# Antibody contacts with a fungal ToxB-like domain

An arginine in a loop, directly after an aspartate, marks the site studied here on a ToxB-like N-terminal ascomycota domain-containing protein from the Colletotrichum gloeosporioides species complex. The binder is an antibody Fv. All structures and outcomes are computed predictions, and no binding has been measured.

Target sequence: MRATLLVILTTCFAGVTIAQQTACQIELLNINQEVVDSVCIPCDSTRAMRDATAPHGAVNYQVHVDSNCGVGLDRGNLVNGATFRSAGPCTP

Starting design: VH: EVKLEESGAELVRPGASVTLSCAASGYTFTKSSLHWVKQPPVGGLEWIGTLDPLKGYKAYNQNFKGRATLTADKSSSTAYMELRSLTSEDSAVYYCTRDVFKYDDGESYFYIDYWGQGTSVTVSS VL: DIQMTQSPSSLSASLGGKVTITCQSSQDIDGWVGWYQHKPGKGPRLLIHYASRLHPDIPSRFSGSGSGRDYSFSISNLEPEDTATYYCLQSLSSPYTFGAGTKLELK

This is the structural model for those sequences.
């Protein structure tokens, strides 16, 4: 039996709010600190992200977000001075 | 030559667990993630999950989360999938696959490029 | 989760002919589609990755195209060895998902 985490919607109901964040907004920045891709990625999942501004052709990254919203690459390394930044919780 | 050698056929009873292995050779084990895929006797392919053997991160299909555990042994270049609480619906062929990072036409890409031969699991009472 | 709707489920075709198989995703997948050939007793074989990129050593009579949610795969100059089941796979985000498959028979 699987455990399905409740997808949380923050709603403006009188007296009831359910807020639980299971995803993180991940930004990919180029060497000039410009955001070149931004995706809301669920925790414990993987998602392709793309730097289309790279000087020798687009660079694609397979990004993993762990259970603590830590960000890493499945394979390869950041190139061309690119970095990742977590922009906090999000709703997918 | 890339090889993913999967373990032999399994016959098990409902409620039991099985651990399947996938021995990799012909490439640097920690430079590729491994995926597991289910093919039931009737029907198509279902992705189970992935494991990065270098960093240890994992992602699972929700249908298998809590029942499947992916691990790897870097020293033997072998990936494992444990599947627990088996039912007859788990009777299938299970593939391990390699996910590669490649530079192609001036751009980088990643994709599943090689599949093992599959391991047959039969769950019967 | 991203669903991949593959059609047709089966088809028959003549040697030397051409077939086209389609996959439609439930959301935009930005070309993250692979096409696989599967024959009994073997693991699937990668033909096309990233929608249109031919994998090394795959004959150019295999082709792929598409964008957004709509992707196509074609085999021209059909040969007897093309009898197989073909699958699309999206790899934009986990869980990765396959189309239901297309069984191709040469007559």
């Amino acid at each position: 039996m699987r455990a399905t985490l409740l997808v949380i919607l923050t709603t403006c109901f009188a007296g009831v709010t359910i807020a639980q964040q299971t995803a993180c907004q991940i930004e990919l920045l180029n060497i000039n600190q410009e955001v070149v891709d931004s995706v809301c990625i669920p925790c414990d999942s993987t998602r392709a992200m793309r730097d289309a501004t790279a000087p020798h052709g687009a660079v694609n990254y397979q990004v993993h977000v762990d259970s603590n919203c830590g960000v890493g690459l499945d394979r390869g390394n950041l190139v061309n001075g690119a970095t990742f930044r977590s922009a906090g919780p999000c709703t997918p | 030559e890339v090889k993913l050698e999967e373990s032999g056929a399994e016959l098990v009873r409902p409620g039991a667990s099985v651990t399947l292995s996938c021995a990799a050779s012909g490439y640097t084990f920690t430079k590729s993630s491994l995926h597991w895929v289910k093919q039931p006797p009737v029907g198509g392919l279902e992705w189970i999950g992935t494991l990065d053997p270098l960093k240890g991160y994992k992602a699972y299909n929700q249908n298998f989360k809590g029942r499947a555990t992916l691990t790897a042994d870097k020293s033997s270049s072998t990936a494992y999938m444990e599947l627990r609480s088996l039912t007859s619906e788990d009777s299938a062929v299970y593939y391990c696959t390699r996910d590669v990072f490649k530079y192609d036409d001036g751009e980088s890409y990643f994709y599943i490029d090689y599949w093992g031969q599959g391991t047959s699991v039969t769950v019967s009472s | 989760d991203i669903q991949m709707t593959q059609s047709p489920s089966s088809l028959s075709a003549s040697l030397g002919g051409k077939v086209t198989i389609t996959c439609q995703s439930s959301q935009d997948i930005d070309g993250w589609v692979g096409w696989y050939q599967h024959k009994p007793g073997k693991g699937p074989r990668l033909l096309i990755h990233y929608a249109s990129r031919l994998h090394p050593d795959i004959p150019s009579r295999f082709s792929g195209s598409g964008s957004g949610r709509d992707y196509s795969f074609s085999i021209s100059n059909l040969e007897p060895e093309d009898t197989a089941t073909y699958y699309c796979l999206q790899s934009l985000s986990s869980p990765y998902t396959f189309g239901a498959g297309t069984k191709l028979e040469l007559k």

Numbering is sequential along each chain. HC and LC mark the antibody's heavy and light chains, and unmarked residues belong to the target. Each round edits the best design so far and is compared with it.

## Around Asn60 and the Leu73–Arg75 loop

Round 1 combines HC Ser108Asp and HC Phe110Tyr in CDR-H3. The serine hydrogen-bonds with Asn60, while the phenylalanine lies against Asn60, Tyr61, Gln62 and Arg75. The variant ranks far lower. Its placement is too uncertain to read contacts from, and neither edit can be singled out.

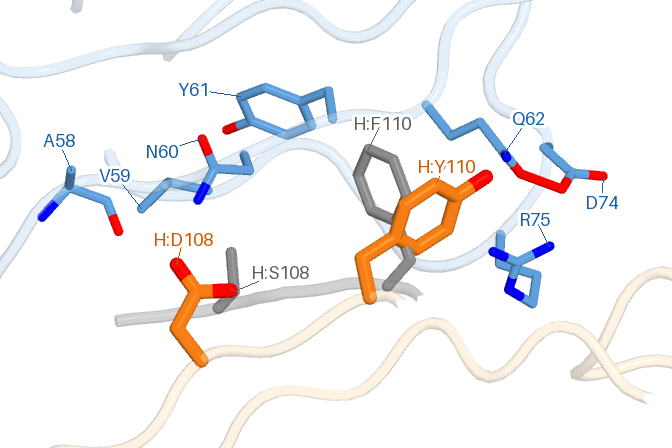
HC Ser108Asp and HC Phe110Tyr are overlaid on the earlier pose near Asn60, Tyr61, Gln62 and Arg75, with old side chains gray, new ones orange and target residues blue. These views use one predicted model apiece and draw its polar contacts as dashes; some don't hold up in repeat predictions, and the text doesn't count them.

Round 2 pairs HC Ser108Trp, at the same Asn60 contact, with LC Ser93Gln, where serine touches Arg47. The ranking hardly moves, and neither is kept. The tryptophan retains a backbone hydrogen bond to Asn60, which needs no particular side chain. The glutamine adds a bond to Arg47, but HC Asp99 loses its bond to Gln62.

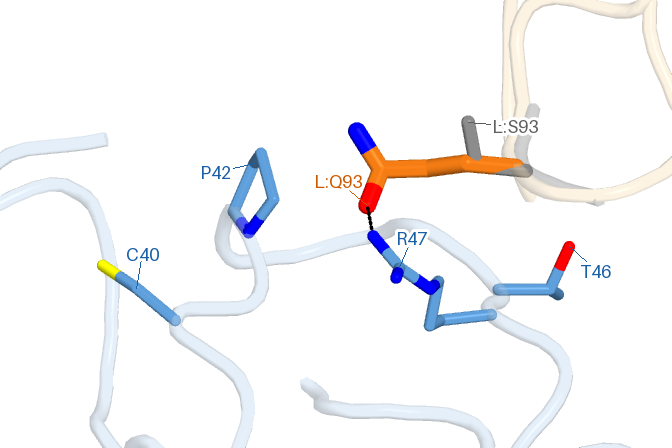
LC Ser93Gln is shown with Thr46 and Arg47.

Round 3 makes HC Lys55Arg, LC Leu92Ile and LC Ser94Thr. The lysine bonds to the Leu73 backbone, the leucine touches Arg47 and pairs its backbone with Ala48, and the serine bonds to the Thr46 backbone. This design ranks higher, and all three edits carry forward. The LC contacts persist, while the arginine reaches the backbone of both Leu73 and Asp74. Its broad hydrogen-bonding tip may help, though it is not tested alone.

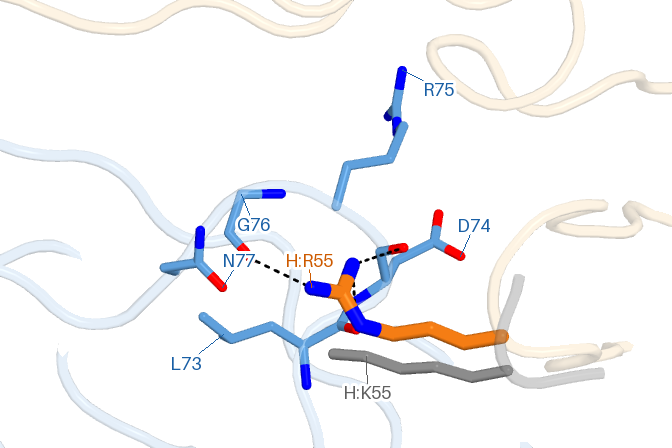
HC Lys55Arg is shown with the loop from Leu73 to Asn77.

Round 4 introduces HC Gly106Tyr, at a glycine that grazes His56 through Ala58, and HC Phe110Ile, at the ring against Asn60 through Gln62 and Arg75. The pair ranks much lower and yields no reliable pose. Changing HC Phe110 is common to rounds 1 and 4, suggesting that the ring matters, but a second edit accompanies it each time.

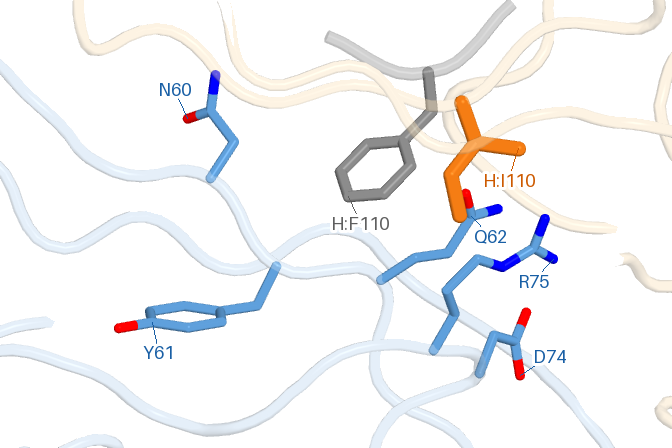
HC Phe110Ile is shown with Asn60, Tyr61, Gln62 and Arg75.

## The light chain at Arg47 and Arg50

In round 5, LC Tyr50Phe removes the hydroxyl from a residue in marginal contact with Arg50. It ranks lower and is dropped. The phenylalanine is equally peripheral, so the contacts offer no explanation, although the hydroxyl may suit the charged neighbor.

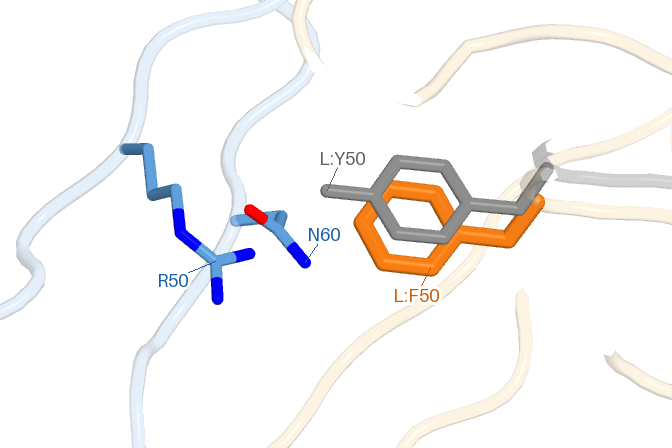
LC Tyr50Phe is shown with Arg50 and Asn60.

Round 6, LC Ile92Leu, restores the original residue beside Arg47 and Ala48. The rank is essentially unchanged, and isoleucine stays. Leucine makes the same contacts, so the gain in round 3 probably comes from one or both of the other edits.

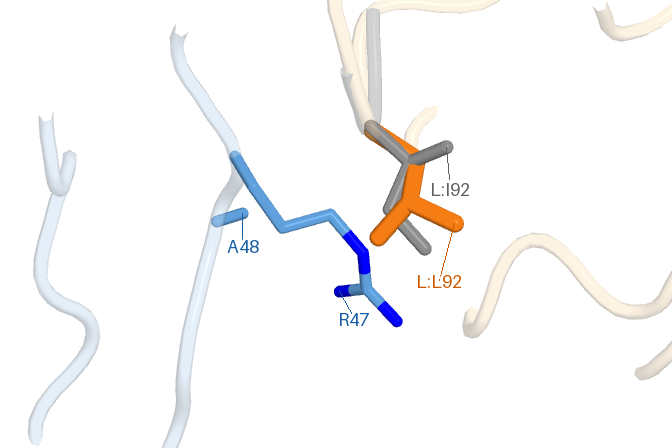
LC Ile92Leu is shown with Arg47 and Ala48.

Round 7 applies LC Asp30Glu to a CDR-L1 aspartate with no consistent target contact. The variant ranks higher and becomes the best design so far. Glutamate forms a salt bridge with Arg47, probably because its extra methylene brings the charge within reach. HC Phe110 also exchanges its Arg75 contact for one with Ala48.

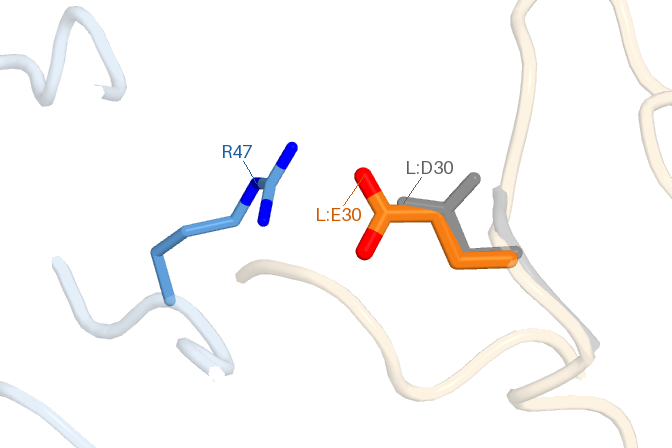
LC Asp30Glu is shown with Arg47.

Round 8 tests LC Ile92Pro, where isoleucine rests against Arg47 and shares a backbone hydrogen bond with Ala48. A far lower rank follows. Proline touches Ala48 and Gln62, but the Arg47 contact and the backbone bond disappear, and HC Arg55 leaves Leu73. Unlike leucine or isoleucine, proline restricts the backbone and has no amide hydrogen, which probably disturbs the loop's pairing with the target.

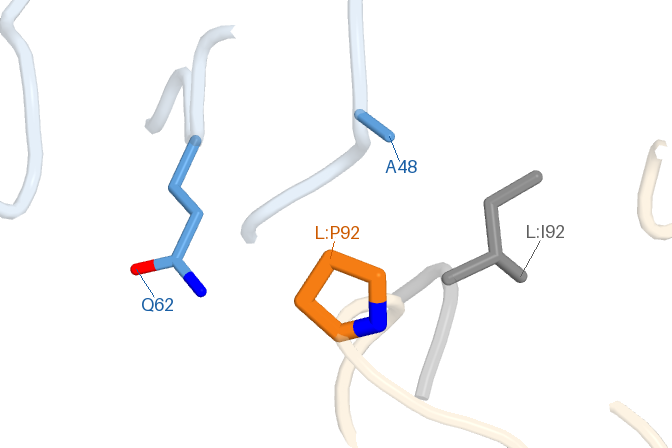
LC Ile92Pro is shown with Ala48 and Gln62, with the old binder overlaid on the new pose.

## The center, from Gln62 to Asp74 and Arg75

Round 9 makes HC Ser33Asn, replacing a serine that hydrogen-bonds to Arg75. The design ranks lower. Asparagine only brushes Asp74 and Arg75, while HC Arg55 and HC Tyr57 lose their packing against Leu73. The larger amide may fit this space less well than a hydroxyl.

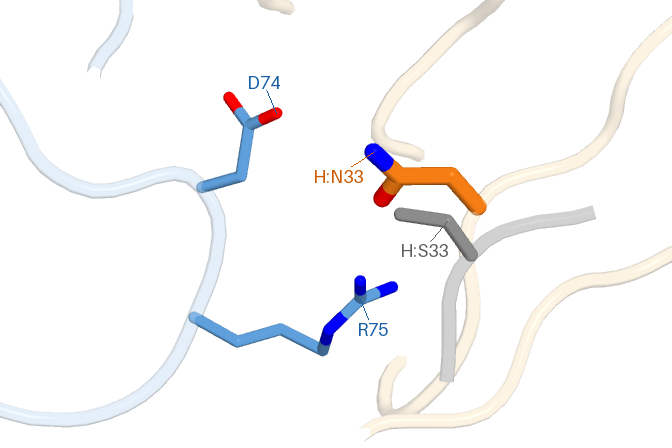
HC Ser33Asn is shown with Asp74 and Arg75.

Round 10 reverses a charge with HC Asp99Lys, at an aspartate bonded to Gln62. It ranks about level and is not adopted. Lysine lies along Gln62 and forms a salt bridge with Asp74, while HC Arg55 loses its bond to the Asp74 backbone. With acidic and basic target residues side by side, either charge can apparently find a partner.

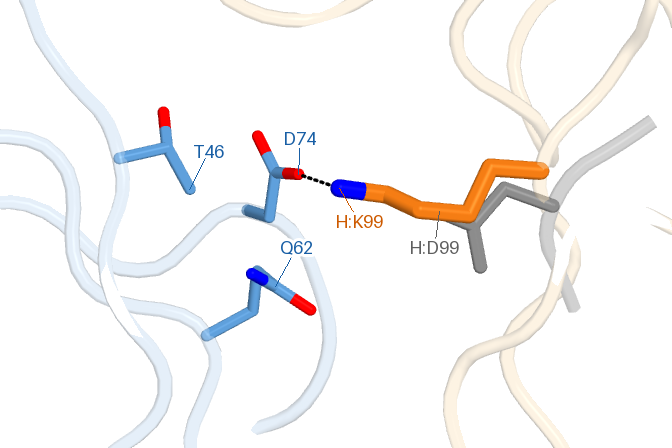
HC Asp99Lys is shown with Thr46, Gln62 and Asp74.

In round 11, LC Tyr96Gly deletes a side chain that hydrogen-bonds to Gln62. The rank falls sharply. Glycine makes no lasting contact, and HC Asp99 also loses its bond to Gln62. The tyrosine likely both fills space and helps orient that glutamine.

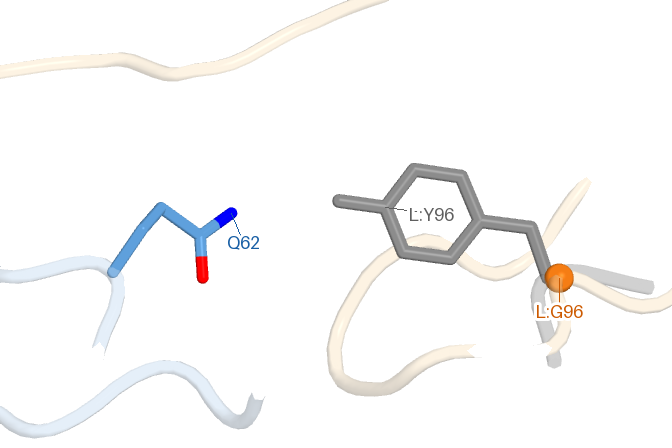
LC Tyr96Gly is shown with Gln62.

Round 12 joins HC Asp52Trp with HC Asp99Asn. The first aspartate sits close to the like-charged Asp74, and the second bonds to Gln62. Together the edits rank lower. Asparagine keeps the Gln62 bond, and tryptophan touches Thr46 and bonds to Asp74, but HC Arg55 loses contacts with Leu73 and Asp74. The large ring may crowd the loop, though the edits are not separated.

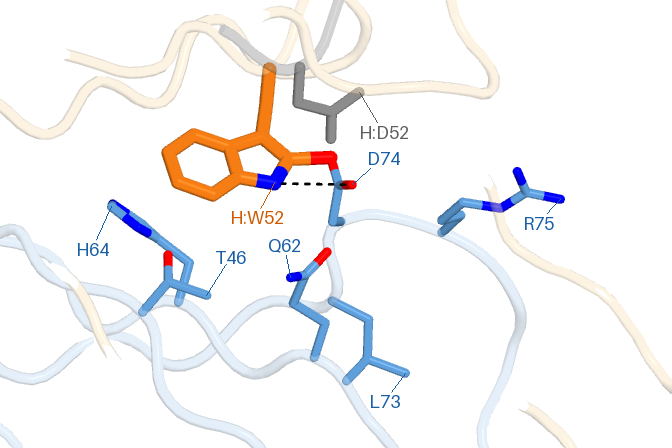
HC Asp52Trp is shown with Thr46, His64, Leu73 and Asp74.

## The Asp44–Arg47 strand

Round 13 places LC Ser93Tyr at the serine touching Arg47. It ranks far below the best design so far. Tyrosine still touches Arg47, so the contacts do not account for the drop. Since glutamine is tolerated in round 2, the difficulty may be the rigid ring more than length.

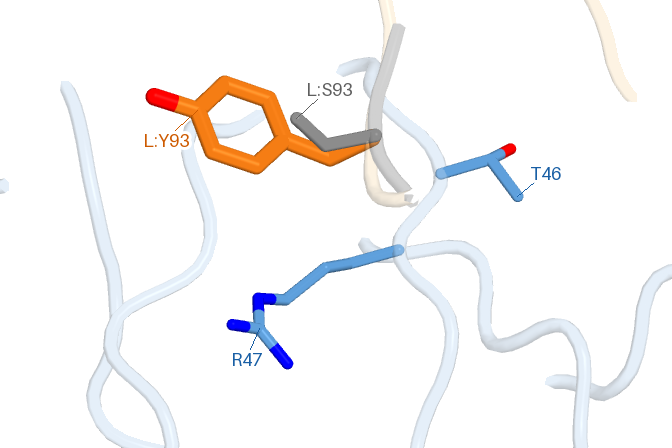
LC Ser93Tyr is shown with Thr46 and Arg47.

Round 14 combines LC Ser93Phe, again beside Arg47, with HC Ala59Tyr, where alanine just reaches Asp44. This variant also ranks far lower. Phenylalanine keeps the Arg47 contact, and tyrosine spreads across Asp44 through Thr46 and bonds to His64 and Asp74. Meanwhile, HC Tyr57 loses Gly72 and Leu73. Round 13 makes the LC ring a suspect, leaving the tyrosine's own effect unknown.

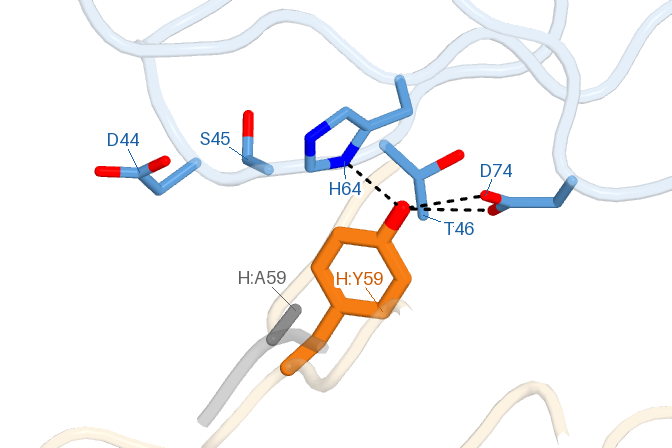
HC Ala59Tyr is shown with Asp44, Ser45, Thr46, His64 and Asp74.

## The heavy chain between Arg75 and Asn60

Round 15 brings HC Lys31Asp, at a lysine on the fringe of Arg75, and HC Phe101Tyr, at a ring resting against that arginine. The combination ranks higher, and both are retained. Tyrosine extends the contact to Gly76, while aspartate remains peripheral. The wider contact, the switch to negative charge near Arg75, or both could be responsible.

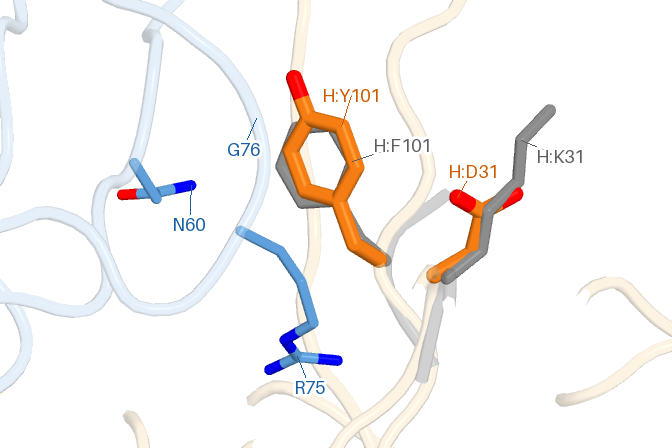
HC Lys31Asp and HC Phe101Tyr are shown with Asn60, Arg75 and Gly76.

In round 16, HC Asp52Ser replaces the aspartate pressed against Asp74. The result ranks higher and carries forward. Serine keeps the contact and adds a hydrogen bond to the Asp74 backbone. It probably relieves charge repulsion without the bulk of the tryptophan in round 12.

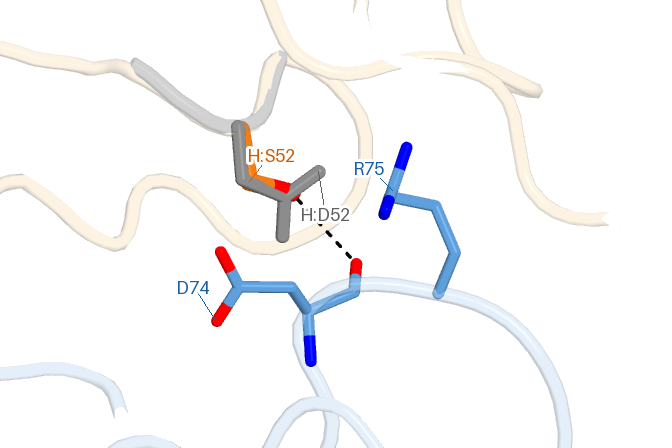
HC Asp52Ser is shown with Asp74 and Arg75.

Round 17 makes HC Ser52Thr, HC Tyr101Thr and LC Trp32Tyr. The old residues contact, respectively, Asp74, the Arg75–Gly76 pair, and Ala48 with Asn60. The ranking holds steady, and none is kept. HC Thr52 lacks the bond to the Asp74 backbone, but HC Thr101 bonds to Arg75 and LC Tyr32 to Asn60. Gains and losses may cancel.

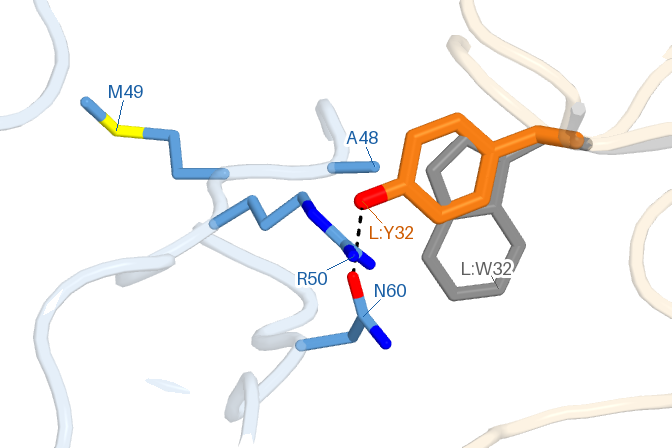
LC Trp32Tyr is shown with Ala48, Arg50 and Asn60.

Round 18 tries HC Tyr109Phe, at a tyrosine that only skims Asn60. It ranks neither higher nor lower and is set aside. Phenylalanine is similarly marginal, suggesting that the hydroxyl contributes little. Elsewhere, HC Glu107 gains a salt bridge with Arg50, while HC Ser33 loses Arg75.

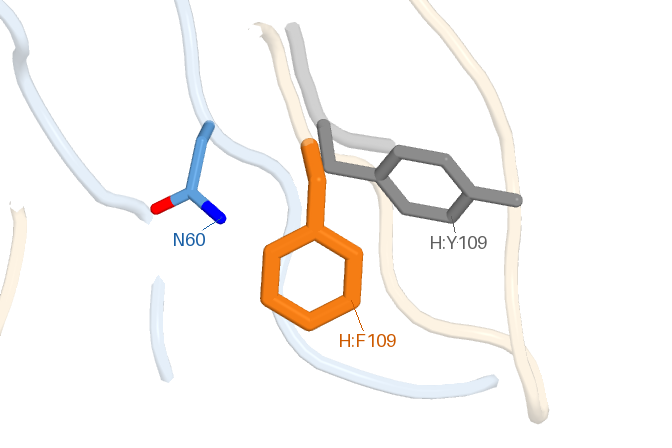
HC Tyr109Phe is shown with Asn60.

## The whole interface

The best design overall comes from round 16. It ranks far higher than the start and has a confidently predicted interface. It carries HC Lys31Asp, HC Asp52Ser, HC Lys55Arg, HC Phe101Tyr, LC Asp30Glu, LC Leu92Ile and LC Ser94Thr.

Final design: VH: EVKLEESGAELVRPGASVTLSCAASGYTFTDSSLHWVKQPPVGGLEWIGTLSPLRGYKAYNQNFKGRATLTADKSSSTAYMELRSLTSEDSAVYYCTRDVYKYDDGESYFYIDYWGQGTSVTVSS VL: DIQMTQSPSSLSASLGGKVTITCQSSQDIEGWVGWYQHKPGKGPRLLIHYASRLHPDIPSRFSGSGSGRDYSFSISNLEPEDTATYYCLQSISTPYTFGAGTKLELK

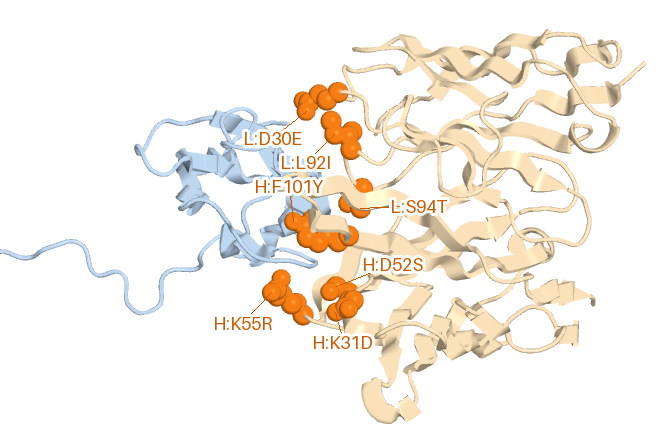
The final complex shows the target in pale blue and the binder in pale orange, with side chains that differ from the start as orange spheres.

Along the Leu73–Gly76 loop, the predictions favor small hydroxyl side chains at HC 33 and HC 52, facing Arg75 and Asp74. The best design surrounds them with HC Arg55 bonding to the loop's backbone, HC Tyr57 and HC Tyr101 lying against it, and HC Asp31 nearby. At the center, they favor LC Tyr96 bonded to Gln62 and, less certainly, HC Phe110 across Asn60 through Gln62.

Along Thr46 through Arg50, the models favor backbone pairing from LC 92 and LC 94, with leucine or isoleucine at LC 92. They also prefer a glutamate at LC 30 that reaches Arg47, and tyrosine at LC 50, which bonds to Arg50 in the final model. They disfavor aspartate at HC 52, asparagine at HC 33, proline at LC 92, an aromatic ring at LC 93 and removal of the side chain at LC 96.